Side-chain chemistry of a minibinder for a cyanobacterial phosphopantetheine-binding domain

How does a binder grip a surface that mixes acidic and hydroxyl groups, which are costly to strip of water, with nonpolar valine, proline and a tyrosine ring? That is the problem a phosphopantetheine-binding domain from Cyanophyceae poses to a 92-residue minibinder. All complex structures here are predicted, and effects on binding are computed from them rather than measured.

Target sequence: MKTHNLDVMQVSQIEKDTEGHELEKFPSLEEVQDWILLYIANLLELETEEIDITVPFSTYGLDSSVAVGLTGDLADWLGLDLDPTLLYDYPTIESLVQYLSSELH

Starting binder: GVRLIYYEDNYYLFQVDEYYAEIYLIREEPEGRTYRARVYDVADGIGGSDGNAERFTFEMSKDPFTEEELIDLFANVAIRYARKFRRRRARQ

This is the structural model for those sequences.
Amino acid sequence: MKTHNLDVMQVSQIEKDTEGHELEKFPSLEEVQDWILLYIANLLELETEEIDITVPFSTYGLDSSVAVGLTGDLADWLGLDLDPTLLYDYPTIESLVQYLSSELH
Amino acid sequence: GVRLIYYEDNYYLFQVDEYYAEIYLIREEPEGRTYRARVYDVADGIGGSDGNAERFTFEMSKDPFTEEELIDLFANVAIRYARKFRRRRARQ
């Protein structure tokens, strides 16, 4: 039988609004890195394997519109208040995730 | 849309739809700069009014930007804060 023990977490994630309100745990750092990777891959129309987490965002041609938009969407997802200029202080996926690690514990 | 209305050294005035956003330097230190954004309704006139503006603060490293790059960046910051201001007012 698939589940005598229904996984309530699966059902609750399906039924939550798009913002992922209070009932969700904070994502792991791996999940945050994957989110950022997919975000950038989608914007650049690249495969995730084409993106190196140690390479500066500017090398991929990301402009200020993307940099400010990414931090805003990331802030909304994580429920944090992130500076719109954050990608200029932490210019790689790796450095950004490390910064977020210190903010999330 | 966003439109730059006026700028001078370390001060920028944008219009984003029905809002003005002023972005200006408030503190400079060896490691970085702190800016303030003031957002308010166009109806209040340039400069705004005292109790109707919302203030945001953000920091930047002192990496070199060309003037053009900085204007482009601040235009997008203005858009983000204008949207945040709109959302907060809609809740009230």

Each round alters the parent sequence, meaning the best design so far. Residues belong to the binder unless marked as the target's.

Round 1. Problem: Does the Arg80→Phe variant hold on to the target more tightly? Solution: Seemingly yes, with a large predicted gain, and it becomes the parent sequence. On the binder's helix, Arg80 lies against target Val68, Gly72 and Pro84 and hydrogen-bonds to target Thr71 and the backbone of target Leu82. Phenylalanine gives up both bonds but covers target Val68, Thr71, Gly72 and Pro84. This mostly nonpolar patch probably suits a ring better than a flexible, charged chain.

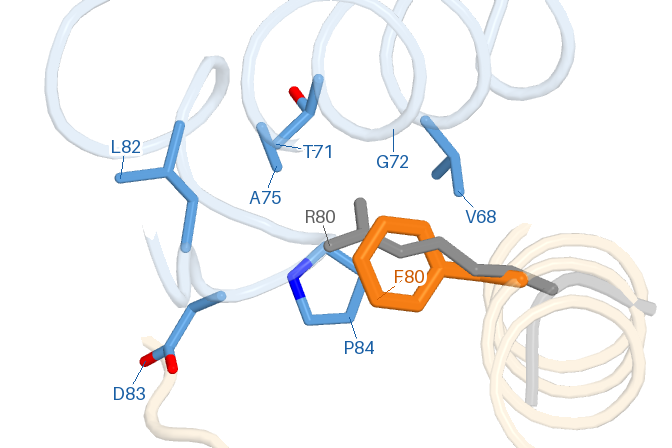
Arg80→Phe, old side chain gray and new orange, with target residues including Val68, Gly72 and Pro84 in blue. Only one of the repeated predictions is pictured each time, with dashes for its possible hydrogen bonds; the text goes by what most predictions agree on, which may be fewer bonds.

Round 2. Problem: True or false: compared with the parent sequence, Lys84→Arg changes binding very little. Solution: True in the prediction, so lysine stays. Either helix residue forms a salt bridge with target Asp81. Arginine adds a hydrogen bond to the backbone of target Leu82, and Arg83 gains one to that of target Gly72, without evident benefit.

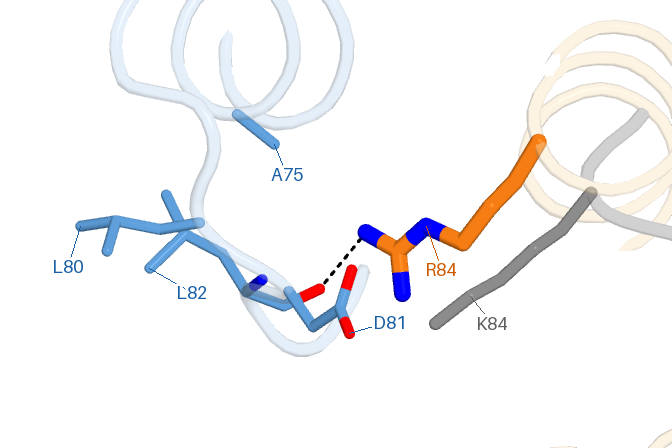
Lys84→Arg beside target Asp81 and Leu82.

Round 3. Problem: Does Val77→Tyr weaken or strengthen the binder's grip? Solution: It greatly weakens the predicted grip and is dropped. Val77, on the helix, rests against target Pro84, whereas the tyrosine variant cannot be placed reliably on the target. The space is probably too tight for so large a ring.

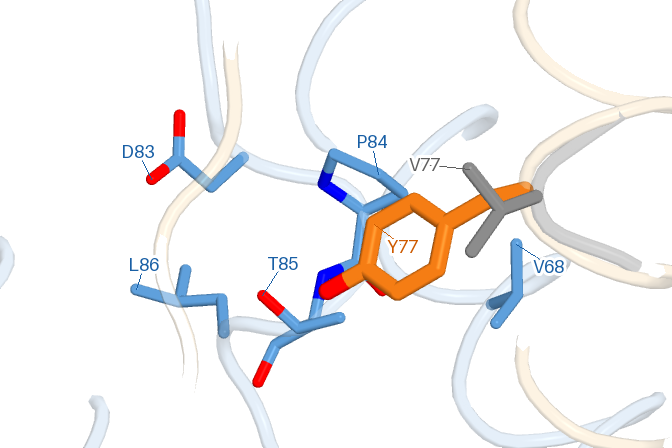
Val77→Tyr laid onto the earlier design's pose, near target Val68, Pro84 and Thr85.

Round 4. Problem: Does Gly32→Arg + Asp63→Leu give a tighter hold? Solution: Yes, a far tighter one in the model, and both substitutions are carried forward. Gly32, on strand 4, has no lasting contact, while arginine forms a salt bridge with target Asp89. In a loop, Asp63 only grazes target Tyr88, while leucine settles against it. Both changes make chemical sense beside an acid and an aromatic ring, but this round cannot divide the credit.

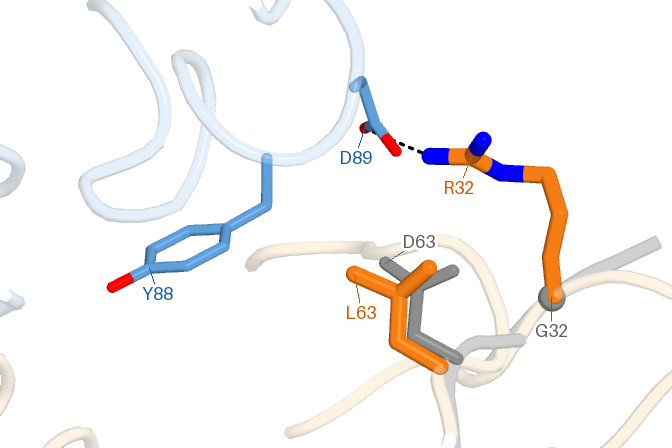
Gly32→Arg + Asp63→Leu with target Tyr88 and Asp89.

Round 5. Problem: True or false: Leu73→Arg makes little difference to binding. Solution: False; predicted binding deteriorates sharply, and leucine stays. From the helix, Leu73 nestles among target Ser64, Thr85 and Tyr88. With arginine no dependable complex emerges, perhaps because a long, charged side chain cannot be buried there.

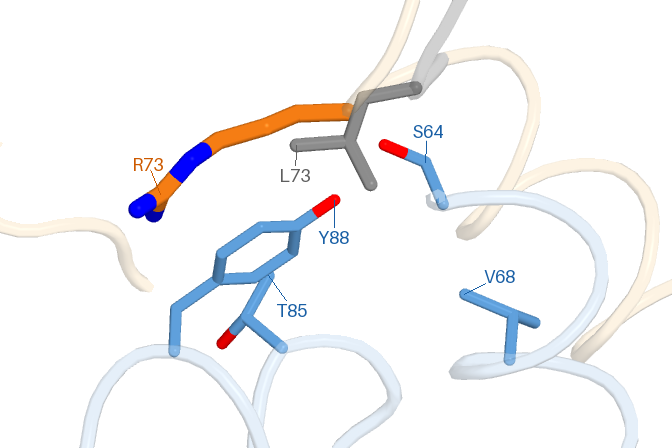
Leu73→Arg among target Ser64, Thr85 and Tyr88.

Round 6. Problem: Is the grip weakened or strengthened by Ser61→Ile? Solution: Neither; the modelled grip is essentially unchanged, and the parent sequence stands. On strand 5, isoleucine keeps the backbone hydrogen bond to target Asp89 and replaces serine's side-chain bond with packing. Met60 and Pro64 take over from Leu63 and Phe65 against target Tyr88, while target Asp89 gains a bond from the Lys62 backbone and loses its bridge to Arg32. These exchanges may cancel out.

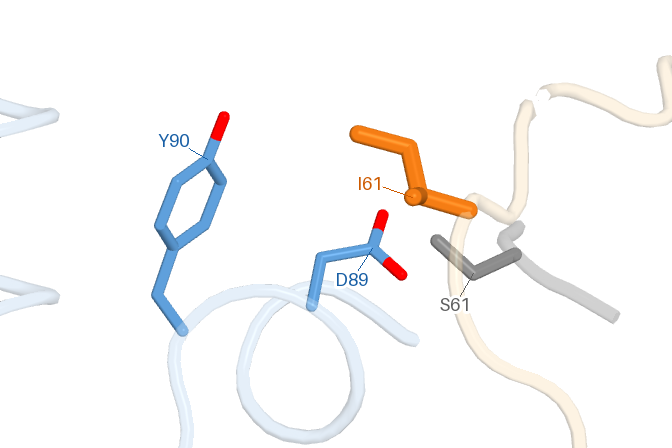
Ser61→Ile beside target Asp89 and Tyr90.

Round 7. Problem: Does the Val77→Tyr + Arg87→Met variant bind more tightly? Solution: Seemingly not; its predicted grip loosens greatly, and it is set aside. In the parent sequence, Val77 touches target Pro84 and Arg87, further along the helix, pairs with target Asp76. The variant has no trustworthy bound arrangement. Tyr77 alone has that effect in round 3, so methionine cannot be judged.

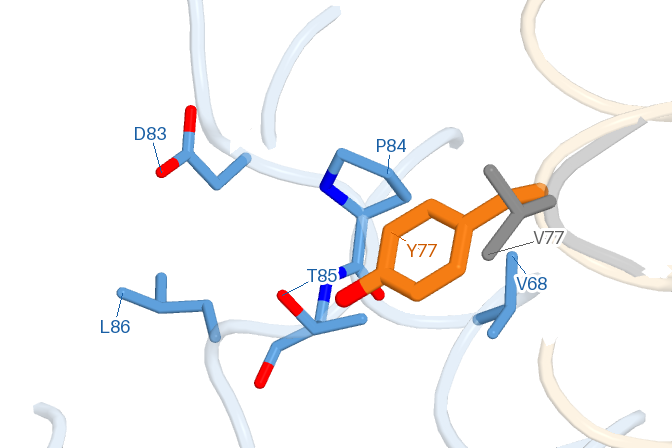
Val77→Tyr superimposed on the earlier design's pose, with target Asp83, Pro84 and Thr85.

Round 8. Problem: True or false: Asn76→Asp leaves binding much as it is. Solution: True, as computed, and asparagine remains. Both helix residues hydrogen-bond to target Ser64 and touch target Ser65 and Val68. Aspartate adds a bond to the backbone of target Ser65, possibly offset by the cost of partly burying a charge.

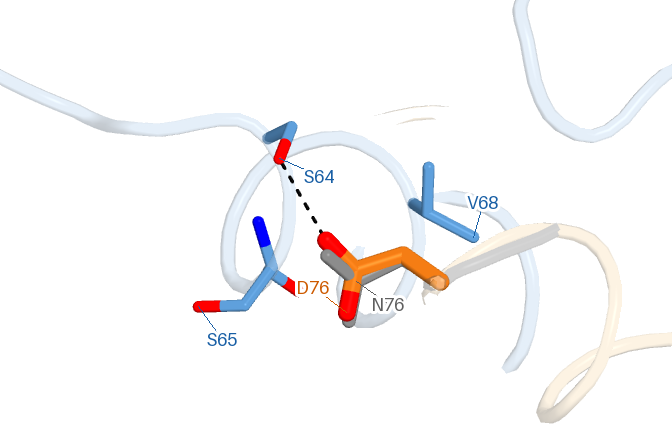
Asn76→Asp with target Ser64, Ser65 and Val68.

Round 9. Problem: Does Lys84→Arg + Arg87→His loosen or tighten the grip? Solution: Neither, by prediction, so the pair is not kept. Arg84 preserves the salt bridge to target Asp81, while His87 loses the one to target Asp76 and finds no steady partner. That second bridge appears dispensable, as charge pairs exposed to water often are.

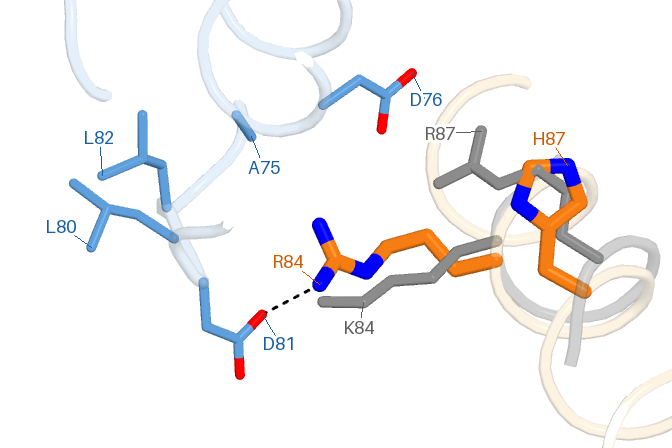
Lys84→Arg + Arg87→His near target Asp76 and Asp81.

Round 10. Problem: Does Leu73→Val + Asn76→Arg hold the target more firmly? Solution: Seemingly not; modelled binding is far weaker, and both are dropped. Leu73 and Asn76 meet the target around its Ser64, but the variant finds no convincing placement. Valine may leave a gap and arginine may crowd the target's serines, though neither effect is isolated.

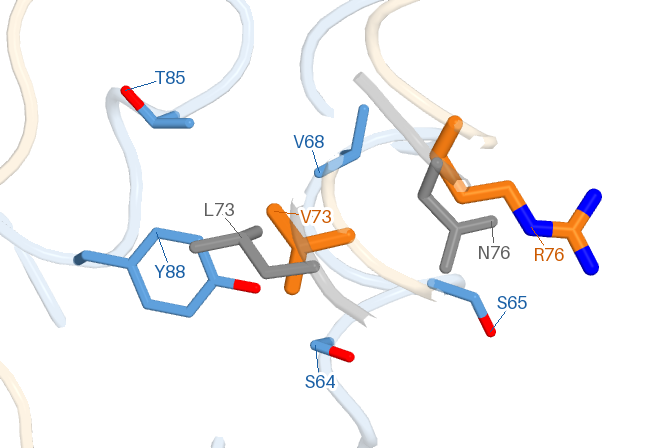
Leu73→Val + Asn76→Arg with target Ser64, Ser65, Thr85 and Tyr88.

Round 11. Problem: True or false: Phe80→His + Lys84→Thr changes binding very little. Solution: True in the model, and the parent sequence stays. Histidine retains phenylalanine's contacts with target Val68 and Pro84, though not target Gly72, and threonine gives up the bridge to target Asp81. A flat ring at position 80 may be enough, and the charge at 84 seems optional.

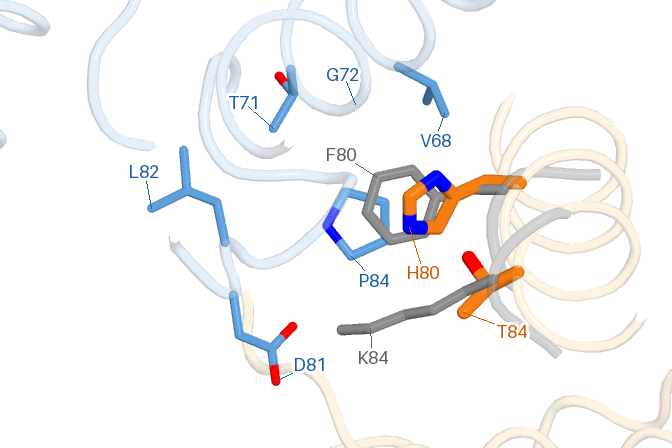
Phe80→His + Lys84→Thr near target Val68, Gly72, Asp81 and Pro84.

Round 12. Problem: Would Leu63→Tyr + Asn76→Leu weaken or strengthen the hold? Solution: It weakens the predicted hold greatly and is not kept. Tyr63 loses leucine's contact with target Tyr88. Leu76 lies against target Ser64, Ser65 and Val68 but cannot make asparagine's hydrogen bond, and Leu73 parts from target Ser64. Either substitution could contribute to the loss.

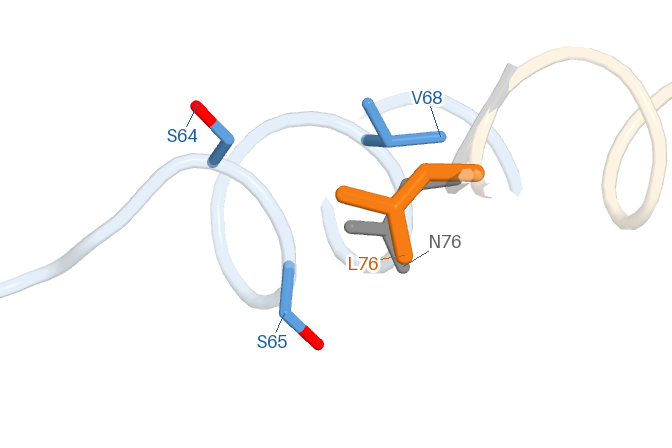
Asn76→Leu with target Ser64, Ser65 and Val68.

Round 13. Problem: Does the Phe58→Tyr + Val77→Ile variant hold on more tightly? Solution: Seemingly not; its computed grip stays similar, and neither is adopted. On strand 5, either ring covers target Asp83, Pro84 and Thr85, and isoleucine still meets target Pro84. Ser61 loses its backbone bond to target Asp89, and Leu73 its contact with target Thr85, at no clear cost. Position 77 apparently has room for one more carbon.

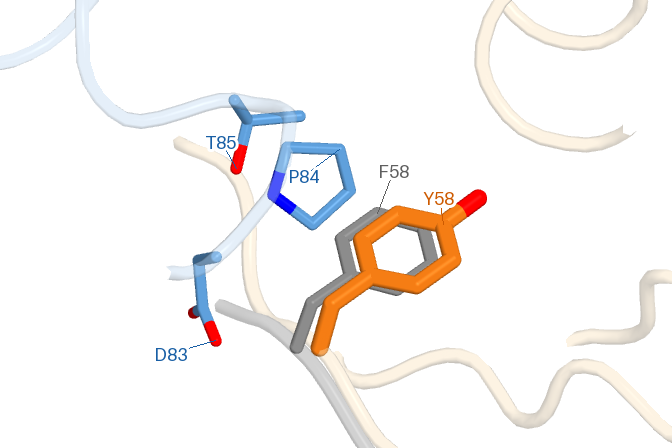
Phe58→Tyr beside target Asp83, Pro84 and Thr85.

Round 14. Problem: True or false: Glu59→Asp hardly alters binding. Solution: True, as predicted, so the parent sequence is unchanged. This strand 5 residue bonds to target Asp83 and Thr85 through its backbone, which both versions share. Aspartate puts its negative charge close to target Asp83 and Asp89, yet no clear penalty follows.

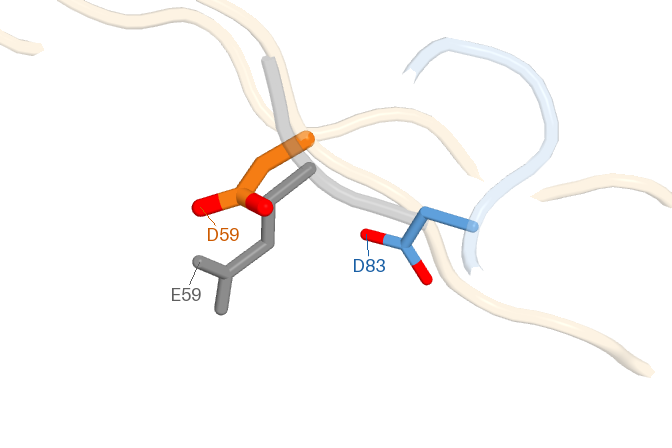
Glu59→Asp beside target Asp83.

Round 15. Problem: Does Arg32→Tyr weaken or strengthen the grip? Solution: Neither; the expected grip is about the same, and arginine stays. Tyrosine loses the salt bridge to target Asp89 and makes no stable contact of its own. This hints that Leu63, or the removal of Asp63, matters more in round 4 than the bridge does.

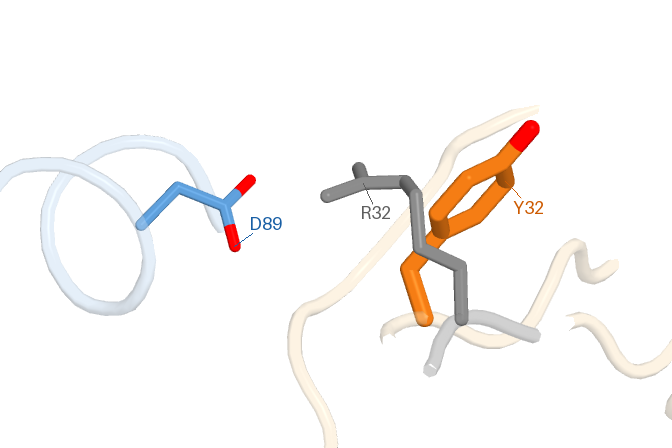
Arg32→Tyr with target Asp89.

Round 16. Problem: Does Glu59→Ser + Ser61→Arg give a firmer hold? Solution: Seemingly yes; predicted binding improves, and this becomes the parent sequence. Ser59 keeps the backbone bonds to target Asp83 and Thr85. Arg61 keeps its backbone bond to target Asp89 and trades serine's side-chain bond for one to the backbone of target Tyr88, a residue Met60 now also touches. A more positive strand plausibly suits this acidic stretch, but neither substitution is tested alone.

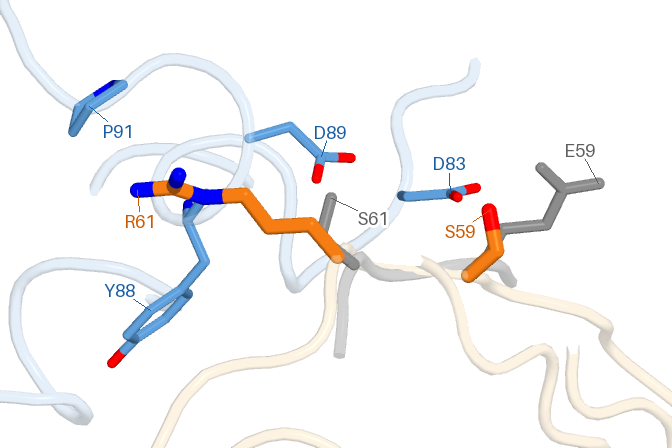
Glu59→Ser + Ser61→Arg with target Asp83, Tyr88 and Asp89.

Round 17. Problem: True or false: Asn76→Leu has little effect on binding. Solution: False; modelled binding deteriorates, and asparagine is retained. Leucine touches target Ser64, Ser65 and Val68, but target Ser64 loses both the hydrogen bond and its contact with Leu73. Since aspartate is tolerated, a small polar group seems to matter here. The larger loss in round 12 suggests that Tyr63 also costs something, although the parent sequences differ.

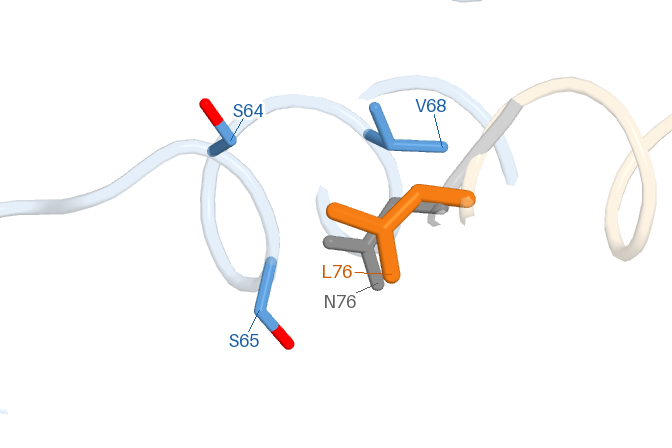
Asn76→Leu beside target Ser64, Ser65 and Val68.

The best design of the series comes from round 16. It carries Gly32→Arg + Glu59→Ser + Ser61→Arg + Asp63→Leu + Arg80→Phe, has a confidently modelled interface, and is predicted to bind far better than the starting binder.

Final binder: GVRLIYYEDNYYLFQVDEYYAEIYLIREEPERRTYRARVYDVADGIGGSDGNAERFTFSMRKLPFTEEELIDLFANVAIFYARKFRRRRARQ

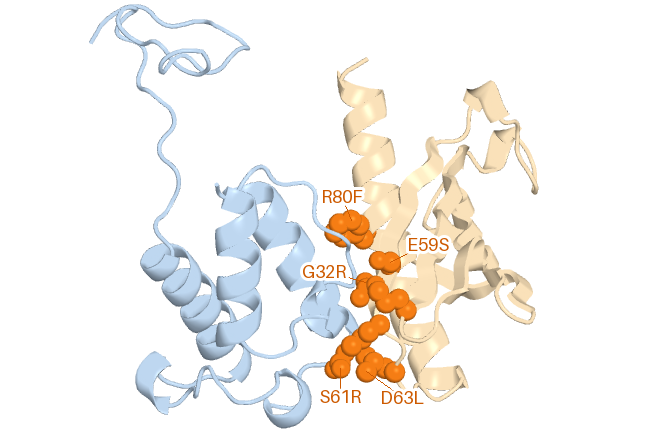
The whole final complex, target pale blue and binder pale orange, with side chains that differ from the start as orange spheres.

What does this target want from a binder? The predictions favor close nonpolar packing around target Val68, Pro84 and Tyr88. On the helix, that means a ring at 80, a compact branched side chain at 77 and leucine at 73, with a small polar residue at 76 to hydrogen-bond to target Ser64. Strand 5 supplies an aromatic residue at 58 and backbone hydrogen bonds at 59 and 61, where serine and arginine together are favored. Met60, Leu63 and Phe65 gather around target Tyr88.

The salt bridges from positions 32, 84 and 87 complement the target's acids, but each appears dispensable. The predictions disfavor a bulky ring at 77, arginine at 73 or 80, and a nonpolar side chain such as leucine at 76.